The target is a dinitrogenase iron-molybdenum cofactor biosynthesis protein from Desulfobacterales: MKIAVTATGRDITSDLDPRFGRAEYFILVDADSMKYEVVENTQNLNLPQGAGIQAGKTIVENNADVLISGNCGPKAFKVLTSAGVKVVVGPRGRVIDAVEKYKNGELTVTDAANVDGHWV

The starting binder is a 121-residue nanobody: QVQLVESGGGLVQAGGSLRLSCAASGFISSSAIFHWYRQAPGKEREWVAAIVLVTGSTHYADSVKGRFTISRDNAKNTVYLQMNSLKPEDTAVYYCNVNQASPTLIPLDYWGQGTQVTVSA

The site spans the target's Arg10 to Thr13 loop, a loop and strand from Asp32 to Glu40, and a helical face bearing Ile96, Glu100 and Lys103. Numbering is sequential along each chain and follows no antibody scheme. Every structure and effect on binding here comes from a computed prediction of the interface, not a measurement.

Binder Ser31 hydrogen-bonds to target Asp11, while binder His59 rests on target Met34 and hydrogen-bonds to target Lys103. Is predicted binding lost with Ser31Leu+His59Val? Yes, it declines sharply, and the starting design stays. The variant cannot be placed reliably, perhaps because neither new side chain can hydrogen-bond.

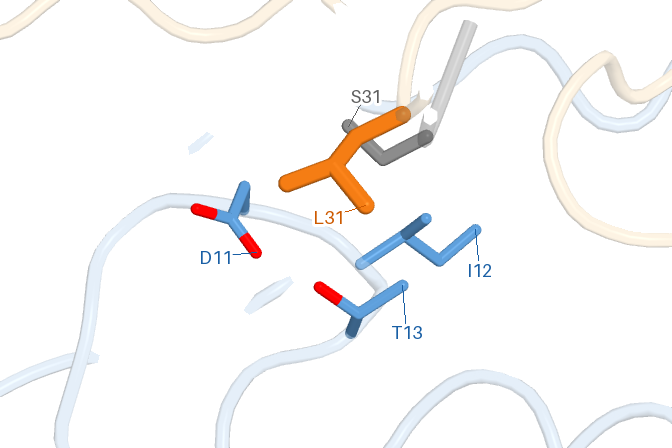
Ser31Leu is shown with the old side chain gray, the new one orange, and target Asp11, Ile12 and Thr13 blue. Each close-up shows one of several predicted models, with close polar atoms joined by dashes; some don't hold up in repeat predictions, and the text doesn't count them.

In the binder's CDR3, Leu105 lies against target Tyr25 and Glu40, while Leu108 has no lasting contact. Is Leu105Pro+Leu108Asp expected to increase affinity? Yes, an increase is expected, and this becomes the best design so far. Pro105 keeps only the Glu40 contact, and binder His59 loses its packing against target Lys103. Contacts do not explain the gain, though proline may stiffen the loop.

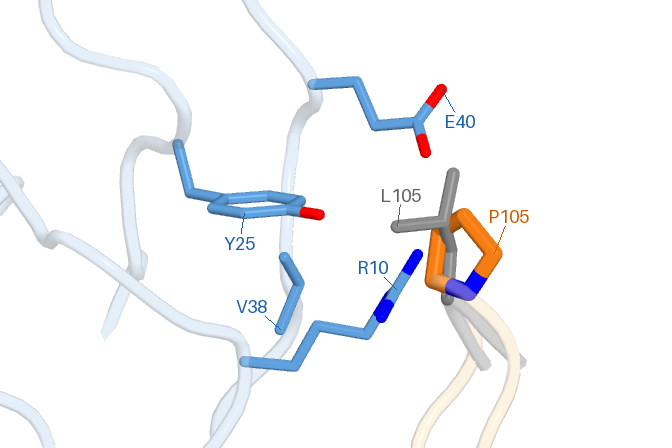
Leu105Pro is shown with target Tyr25, Val38 and Glu40.

Binder Asn97 hydrogen-bonds to target Lys35. If the Asn97Lys variant were made, would it lose grip? Yes, its grip is predicted to loosen, so Asn97 stays. The new lysine sits close to target Lys35, probably replacing a hydrogen bond with repulsion between positive charges.

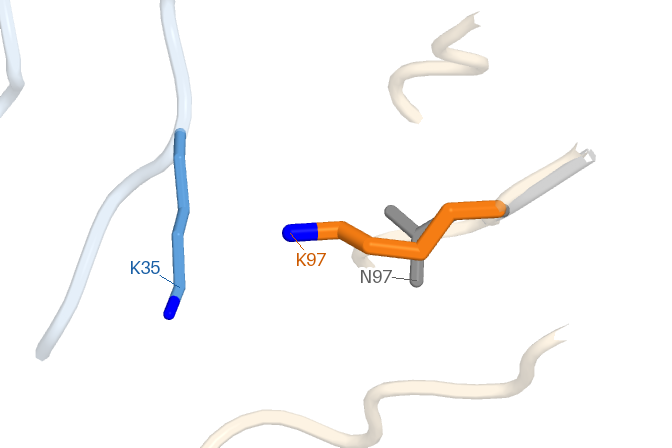
Asn97Lys is shown with target Lys35.

Binder Ala50 in CDR2 grazes target Ser33, and binder Gln100 in CDR3 grazes target Tyr36. Does Ala50Ile+Gln100Leu cost anything in binding? Yes, much predicted binding is lost, and the pair is dropped. No dependable arrangement emerges. Isoleucine may crowd the interface, but either substitution could be responsible.

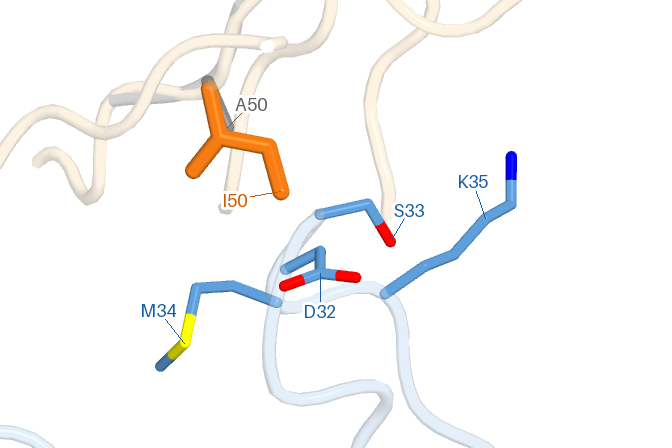
Ala50Ile is overlaid on the earlier pose beside target Asp32 through Lys35.

In the binder's CDR3, Ser102 brushes target Arg10 and Asp109 forms a salt bridge with target Lys35. Is Ser102Thr+Asp109Gly expected to enhance or reduce affinity? It is expected to reduce it, and is not kept. Neither new residue holds a contact. Binder Asp108 takes over the salt bridge, but binder Pro105 and Pro107 leave target Glu40, Tyr36 and Glu37, suggesting a costly rearrangement of the loop.

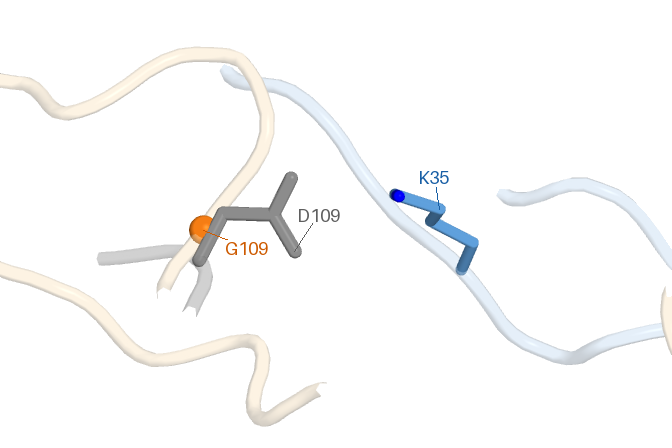
Asp109Gly is shown with target Lys35.

This trial returns to binder Ala50 and Gln100, which lightly touch target Ser33 and Tyr36. Would Ala50Asn+Gln100Thr be a gain or a loss? It is a large predicted loss, and is discarded. The binding mode is uncertain. Polar and hydrophobic pairs both fare badly here, so size or shape may matter more than polarity.

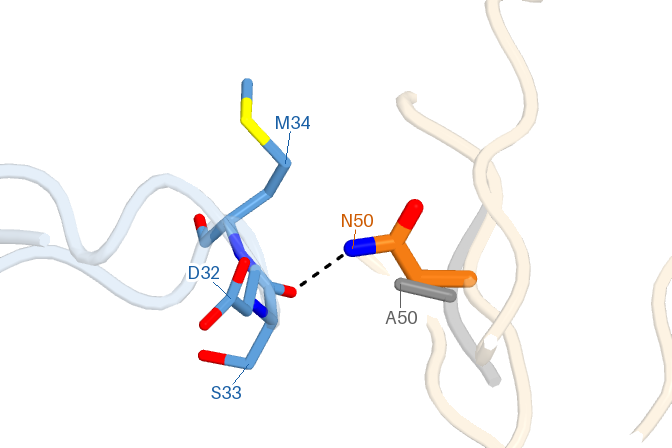
Ala50Asn is shown with target Asp32, Ser33 and Met34.

Binder His59 meets target Met34 and hydrogen-bonds to target Lys103, while binder Pro105 rests on target Glu40. Is binding lost with His59Phe+Pro105His? Yes, predicted binding falls steeply, and neither is kept. Phe59 lies against target Met34, Glu100 and Lys103, while His105 meets target Val38 through packing and a backbone hydrogen bond. These contacts may not repay the lost Lys103 bond or proline's rigidity.

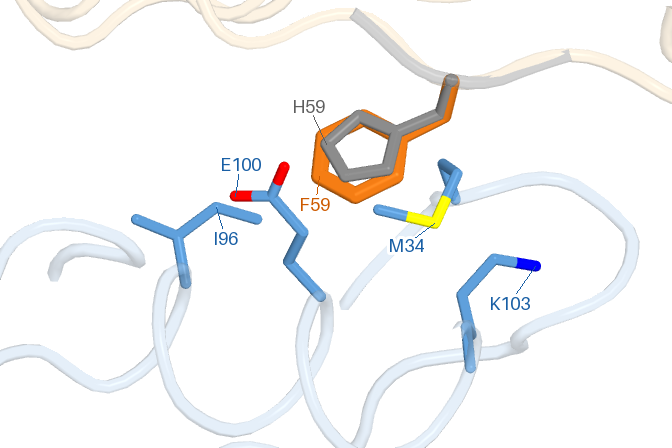
His59Phe is shown with target Met34, Glu100 and Lys103, the old binder overlaid on the new pose.

Binder Ile33 in CDR1 nestles among target Ile12, Met34 and Tyr36, and binder Asn99 touches that tyrosine and hydrogen-bonds to its backbone. Is Ile33Pro+Asn99Thr expected to increase affinity? No, a decrease is expected, so both are dropped. The binder shifts, with Pro33 on target Ile12 and Thr13, and Thr99 still touching Tyr36 but bonding to target Lys35. Reduced hydrophobic packing and the missing backbone bond are plausible causes.

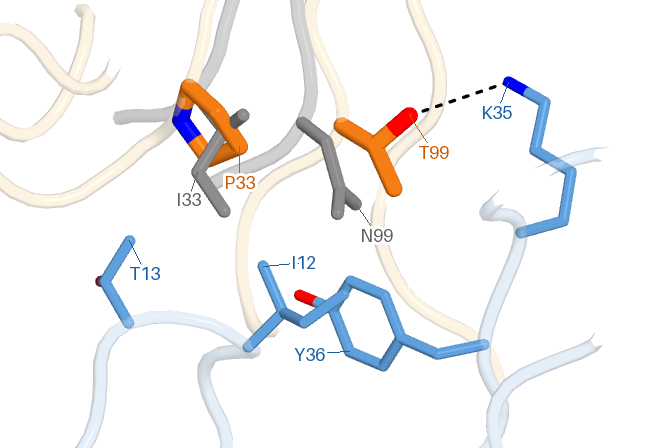
Ile33Pro+Asn99Thr is shown with target Ile12, Thr13, Lys35 and Tyr36, the old binder overlaid on the new pose.

Binder Ser31 hydrogen-bonds to target Asp11, while binder Thr55 touches target Ile96 and hydrogen-bonds to target Glu100. Would a Ser31Leu+Thr55Glu variant lose grip? Yes, its modelled grip loosens greatly, and it is set aside. It finds no convincing placement. Leucine cannot keep the Asp11 bond, and glutamate may repel Glu100.

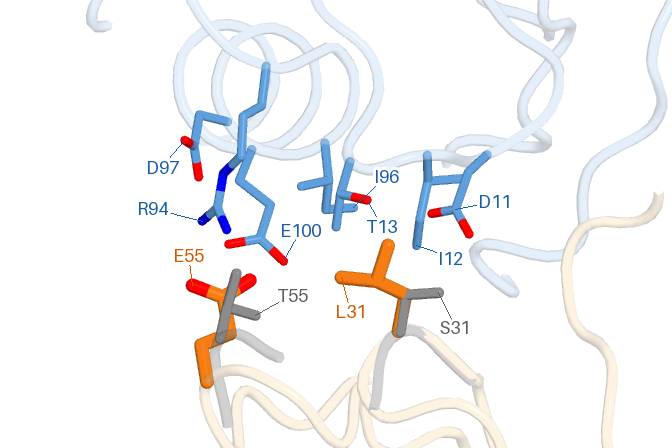
Ser31Leu+Thr55Glu is overlaid on the earlier pose beside target Asp11, Ile96, Asp97 and Glu100.

Binder Ser29 in CDR1 skims target Asp11, and binder Ile106 in CDR3 has no stable contact. Does Ser29Leu+Ile106Lys cost any binding? No, it gains predicted binding and becomes the best design so far. Leu29 still only skims Asp11 and Lys106 finds no partner, so the contacts leave this gain unexplained.

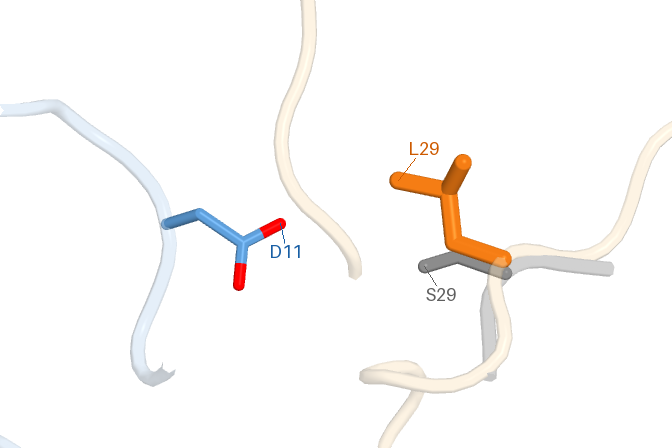
Ser29Leu is shown with target Asp11.

Binder Val52 in CDR2 sits against target Met34 and Ile96. Is Val52Thr expected to enhance or reduce affinity? A reduction is expected, so valine stays. Threonine has a similar shape and keeps both contacts, which suggests that its hydroxyl is unwelcome on this hydrophobic patch.

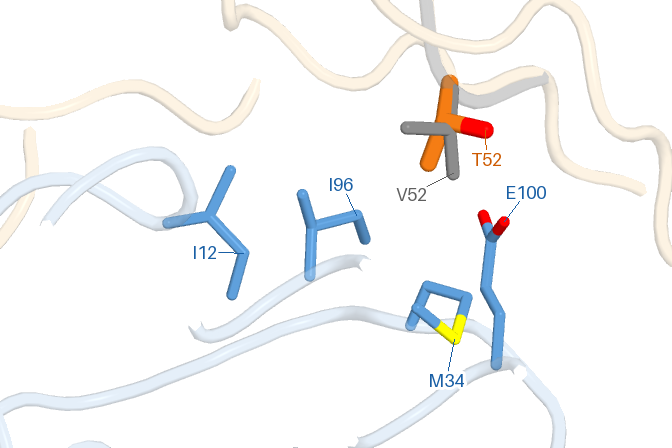
Val52Thr is shown with target Ile12, Met34 and Ile96.

Binder Ala101 touches target Asp11 and hydrogen-bonds through its backbone to target Tyr36, while binder Ser102 brushes target Arg10. Would Ala101Leu+Ser102Met be a gain or a loss? It is a large computed loss, and is dropped. Leu101 only grazes Arg10 and Tyr36, Met102 holds no contact, and binder Pro105 leaves target Glu40. The added bulk probably keeps CDR3 from settling.

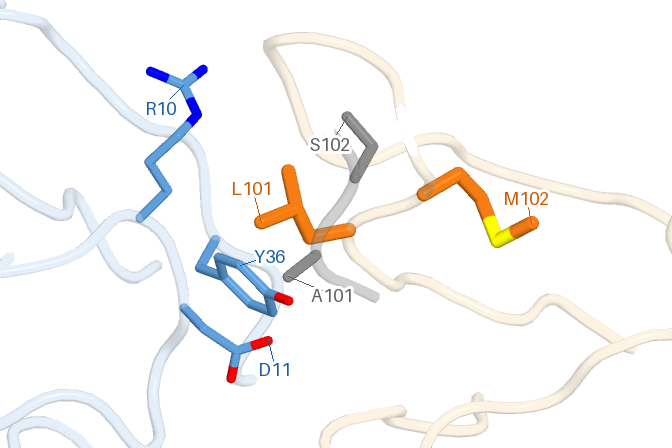
Ala101Leu+Ser102Met is shown with target Arg10, Asp11 and Tyr36.

Binder Ala50 just reaches target Ser33, and binder Pro107 lies along target Tyr36, Glu37 and Val38. Is binding lost with Ala50Gln+Pro107Leu? Yes, predicted binding declines severely, and neither is kept. No reliable complex emerges. Crowding at position 50 again seems plausible, though losing proline's fit against the strand could also contribute.

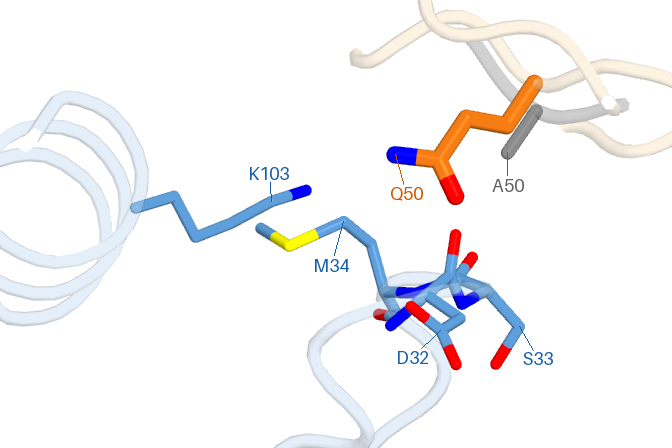
Ala50Gln is shown with target Asp32, Ser33, Met34 and Lys103.

Binder Asn99 contacts target Lys35 and Tyr36 and hydrogen-bonds to the tyrosine's backbone. Is Asn99Gln expected to increase affinity? Yes, an increase is expected, making this the best design so far. Gln99 keeps the same contacts, while binder Pro107 loses target Glu37. The extra methylene may let the amide reach the backbone with better geometry.

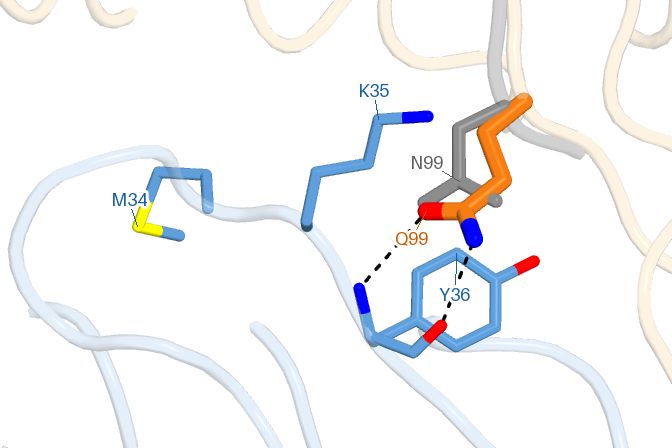
Asn99Gln is shown with target Met34, Lys35 and Tyr36.

Binder Ala50 makes only glancing contact with target Ser33. If Ala50Gly were made, would the binder lose grip? Yes, its predicted grip loosens, so alanine stays. Glycine holds no contact. The methyl group may fill a small space or steady the binder's own backbone.

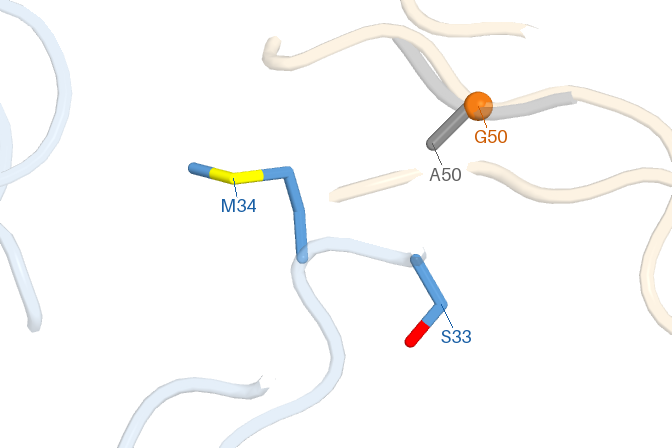
Ala50Gly is shown with target Ser33 and Met34.

Binder Val54 in CDR2 leans on target Thr13. Does Val54Gly cost anything? Yes, predicted binding is lost, and valine is retained. Glycine merely skims target Thr13 and Arg94, and binder Thr55 loses its packing against target Glu100. Valine probably supplies contact surface and helps position its neighbour.

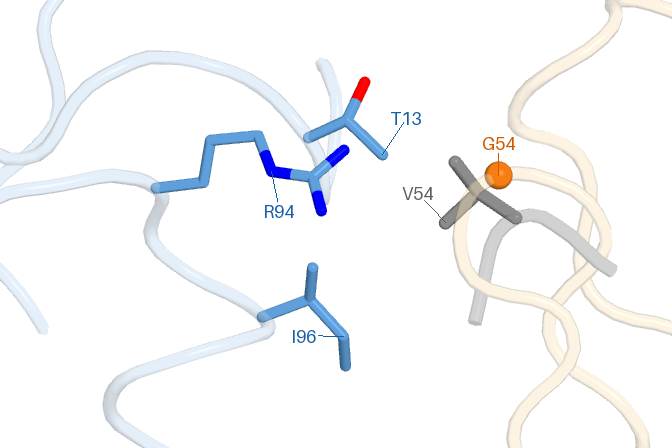
Val54Gly is shown with target Thr13, Arg94 and Ile96.

Binder Ser57 hydrogen-bonds to target Glu100, and binder Gln100 brushes target Tyr36. Is Ser57Ile+Gln100Pro expected to enhance or reduce affinity? It is expected to reduce it greatly, and is discarded. Ile57 touches Glu100 without bonding, and Pro100 holds no contact. Binder His59 gains a hydrogen bond to Glu100, but binder Thr55 loses its own, and binder Ala101 loses its bond to Tyr36. The missing hydroxyl and a proline-distorted CDR3 may both contribute.

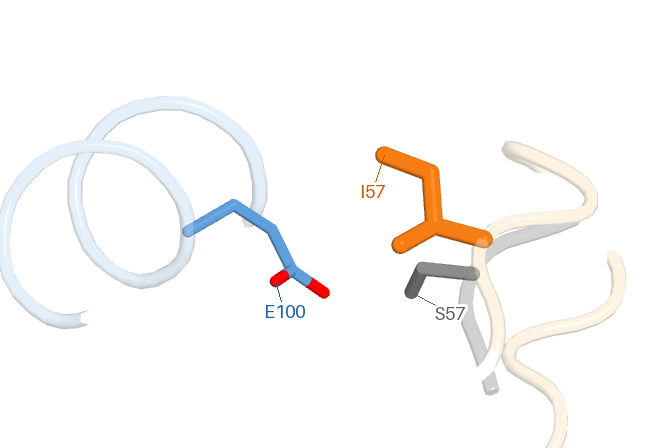
Ser57Ile is shown with target Glu100.

Binder Pro105 rests on target Glu40, and binder Pro107 on target Tyr36 and Val38. Would Pro105Val+Pro107Gly be a gain or a loss? It is a predicted loss, so both prolines stay. Neither replacement keeps a contact, and binder residues 102 to 104 lose their backbone hydrogen bonds to target Arg10. One or both prolines probably hold the loop in shape.

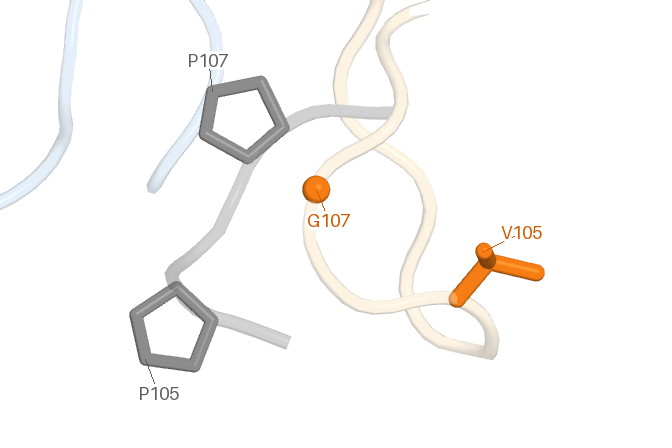
Pro105Val+Pro107Gly is shown with the old binder overlaid on the new pose.

The best design overall carries Ser29Leu+Asn99Gln+Leu105Pro+Ile106Lys+Leu108Asp, has a confidently modelled interface, and is predicted to bind far better than the start: QVQLVESGGGLVQAGGSLRLSCAASGFILSSAIFHWYRQAPGKEREWVAAIVLVTGSTHYADSVKGRFTISRDNAKNTVYLQMNSLKPEDTAVYYCNVQQASPTPKPDDYWGQGTQVTVSA

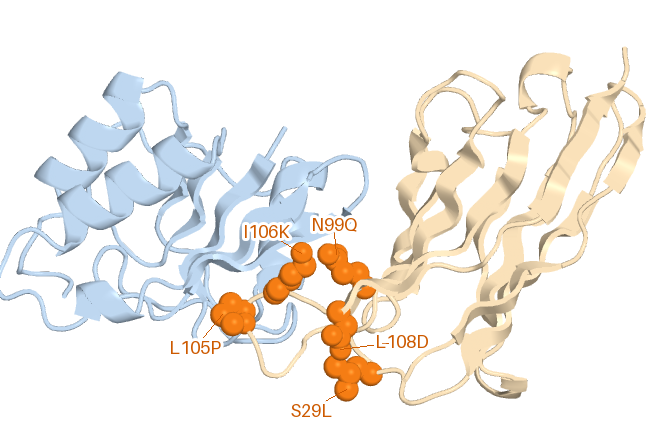
The final complex shows the target in pale blue and the binder in pale orange, with substituted side chains as orange spheres.

The predictions favor a binder that surrounds target Lys35 and Tyr36 with suitable polar partners: a neutral amide at binder position 97, an acid at 109, and glutamine at 99, the only improvement traced to a single substitution. They favor hydrogen-bonding side chains at binder positions 31, 55, 57 and 59, facing target Asp11, Glu100 and Lys103, although that evidence comes from paired substitutions. Binder positions 52 and 54, and probably 33, do best with branched hydrophobic side chains, which together cover target Ile12, Thr13, Tyr36 and Ile96. Alanine appears to suit binder positions 50 and 101, and prolines at 105 and 107 appear to lay CDR3 along the target strand and present its backbone to target Arg10.

The predictions disfavor positive charge beside target Lys35, a hydroxyl at binder position 52, and glycine at 50 or 54. Less directly, they warn against an acid facing target Glu100, bulk at binder positions 50 or 101, and trading hydrogen bonds for hydrophobic contact.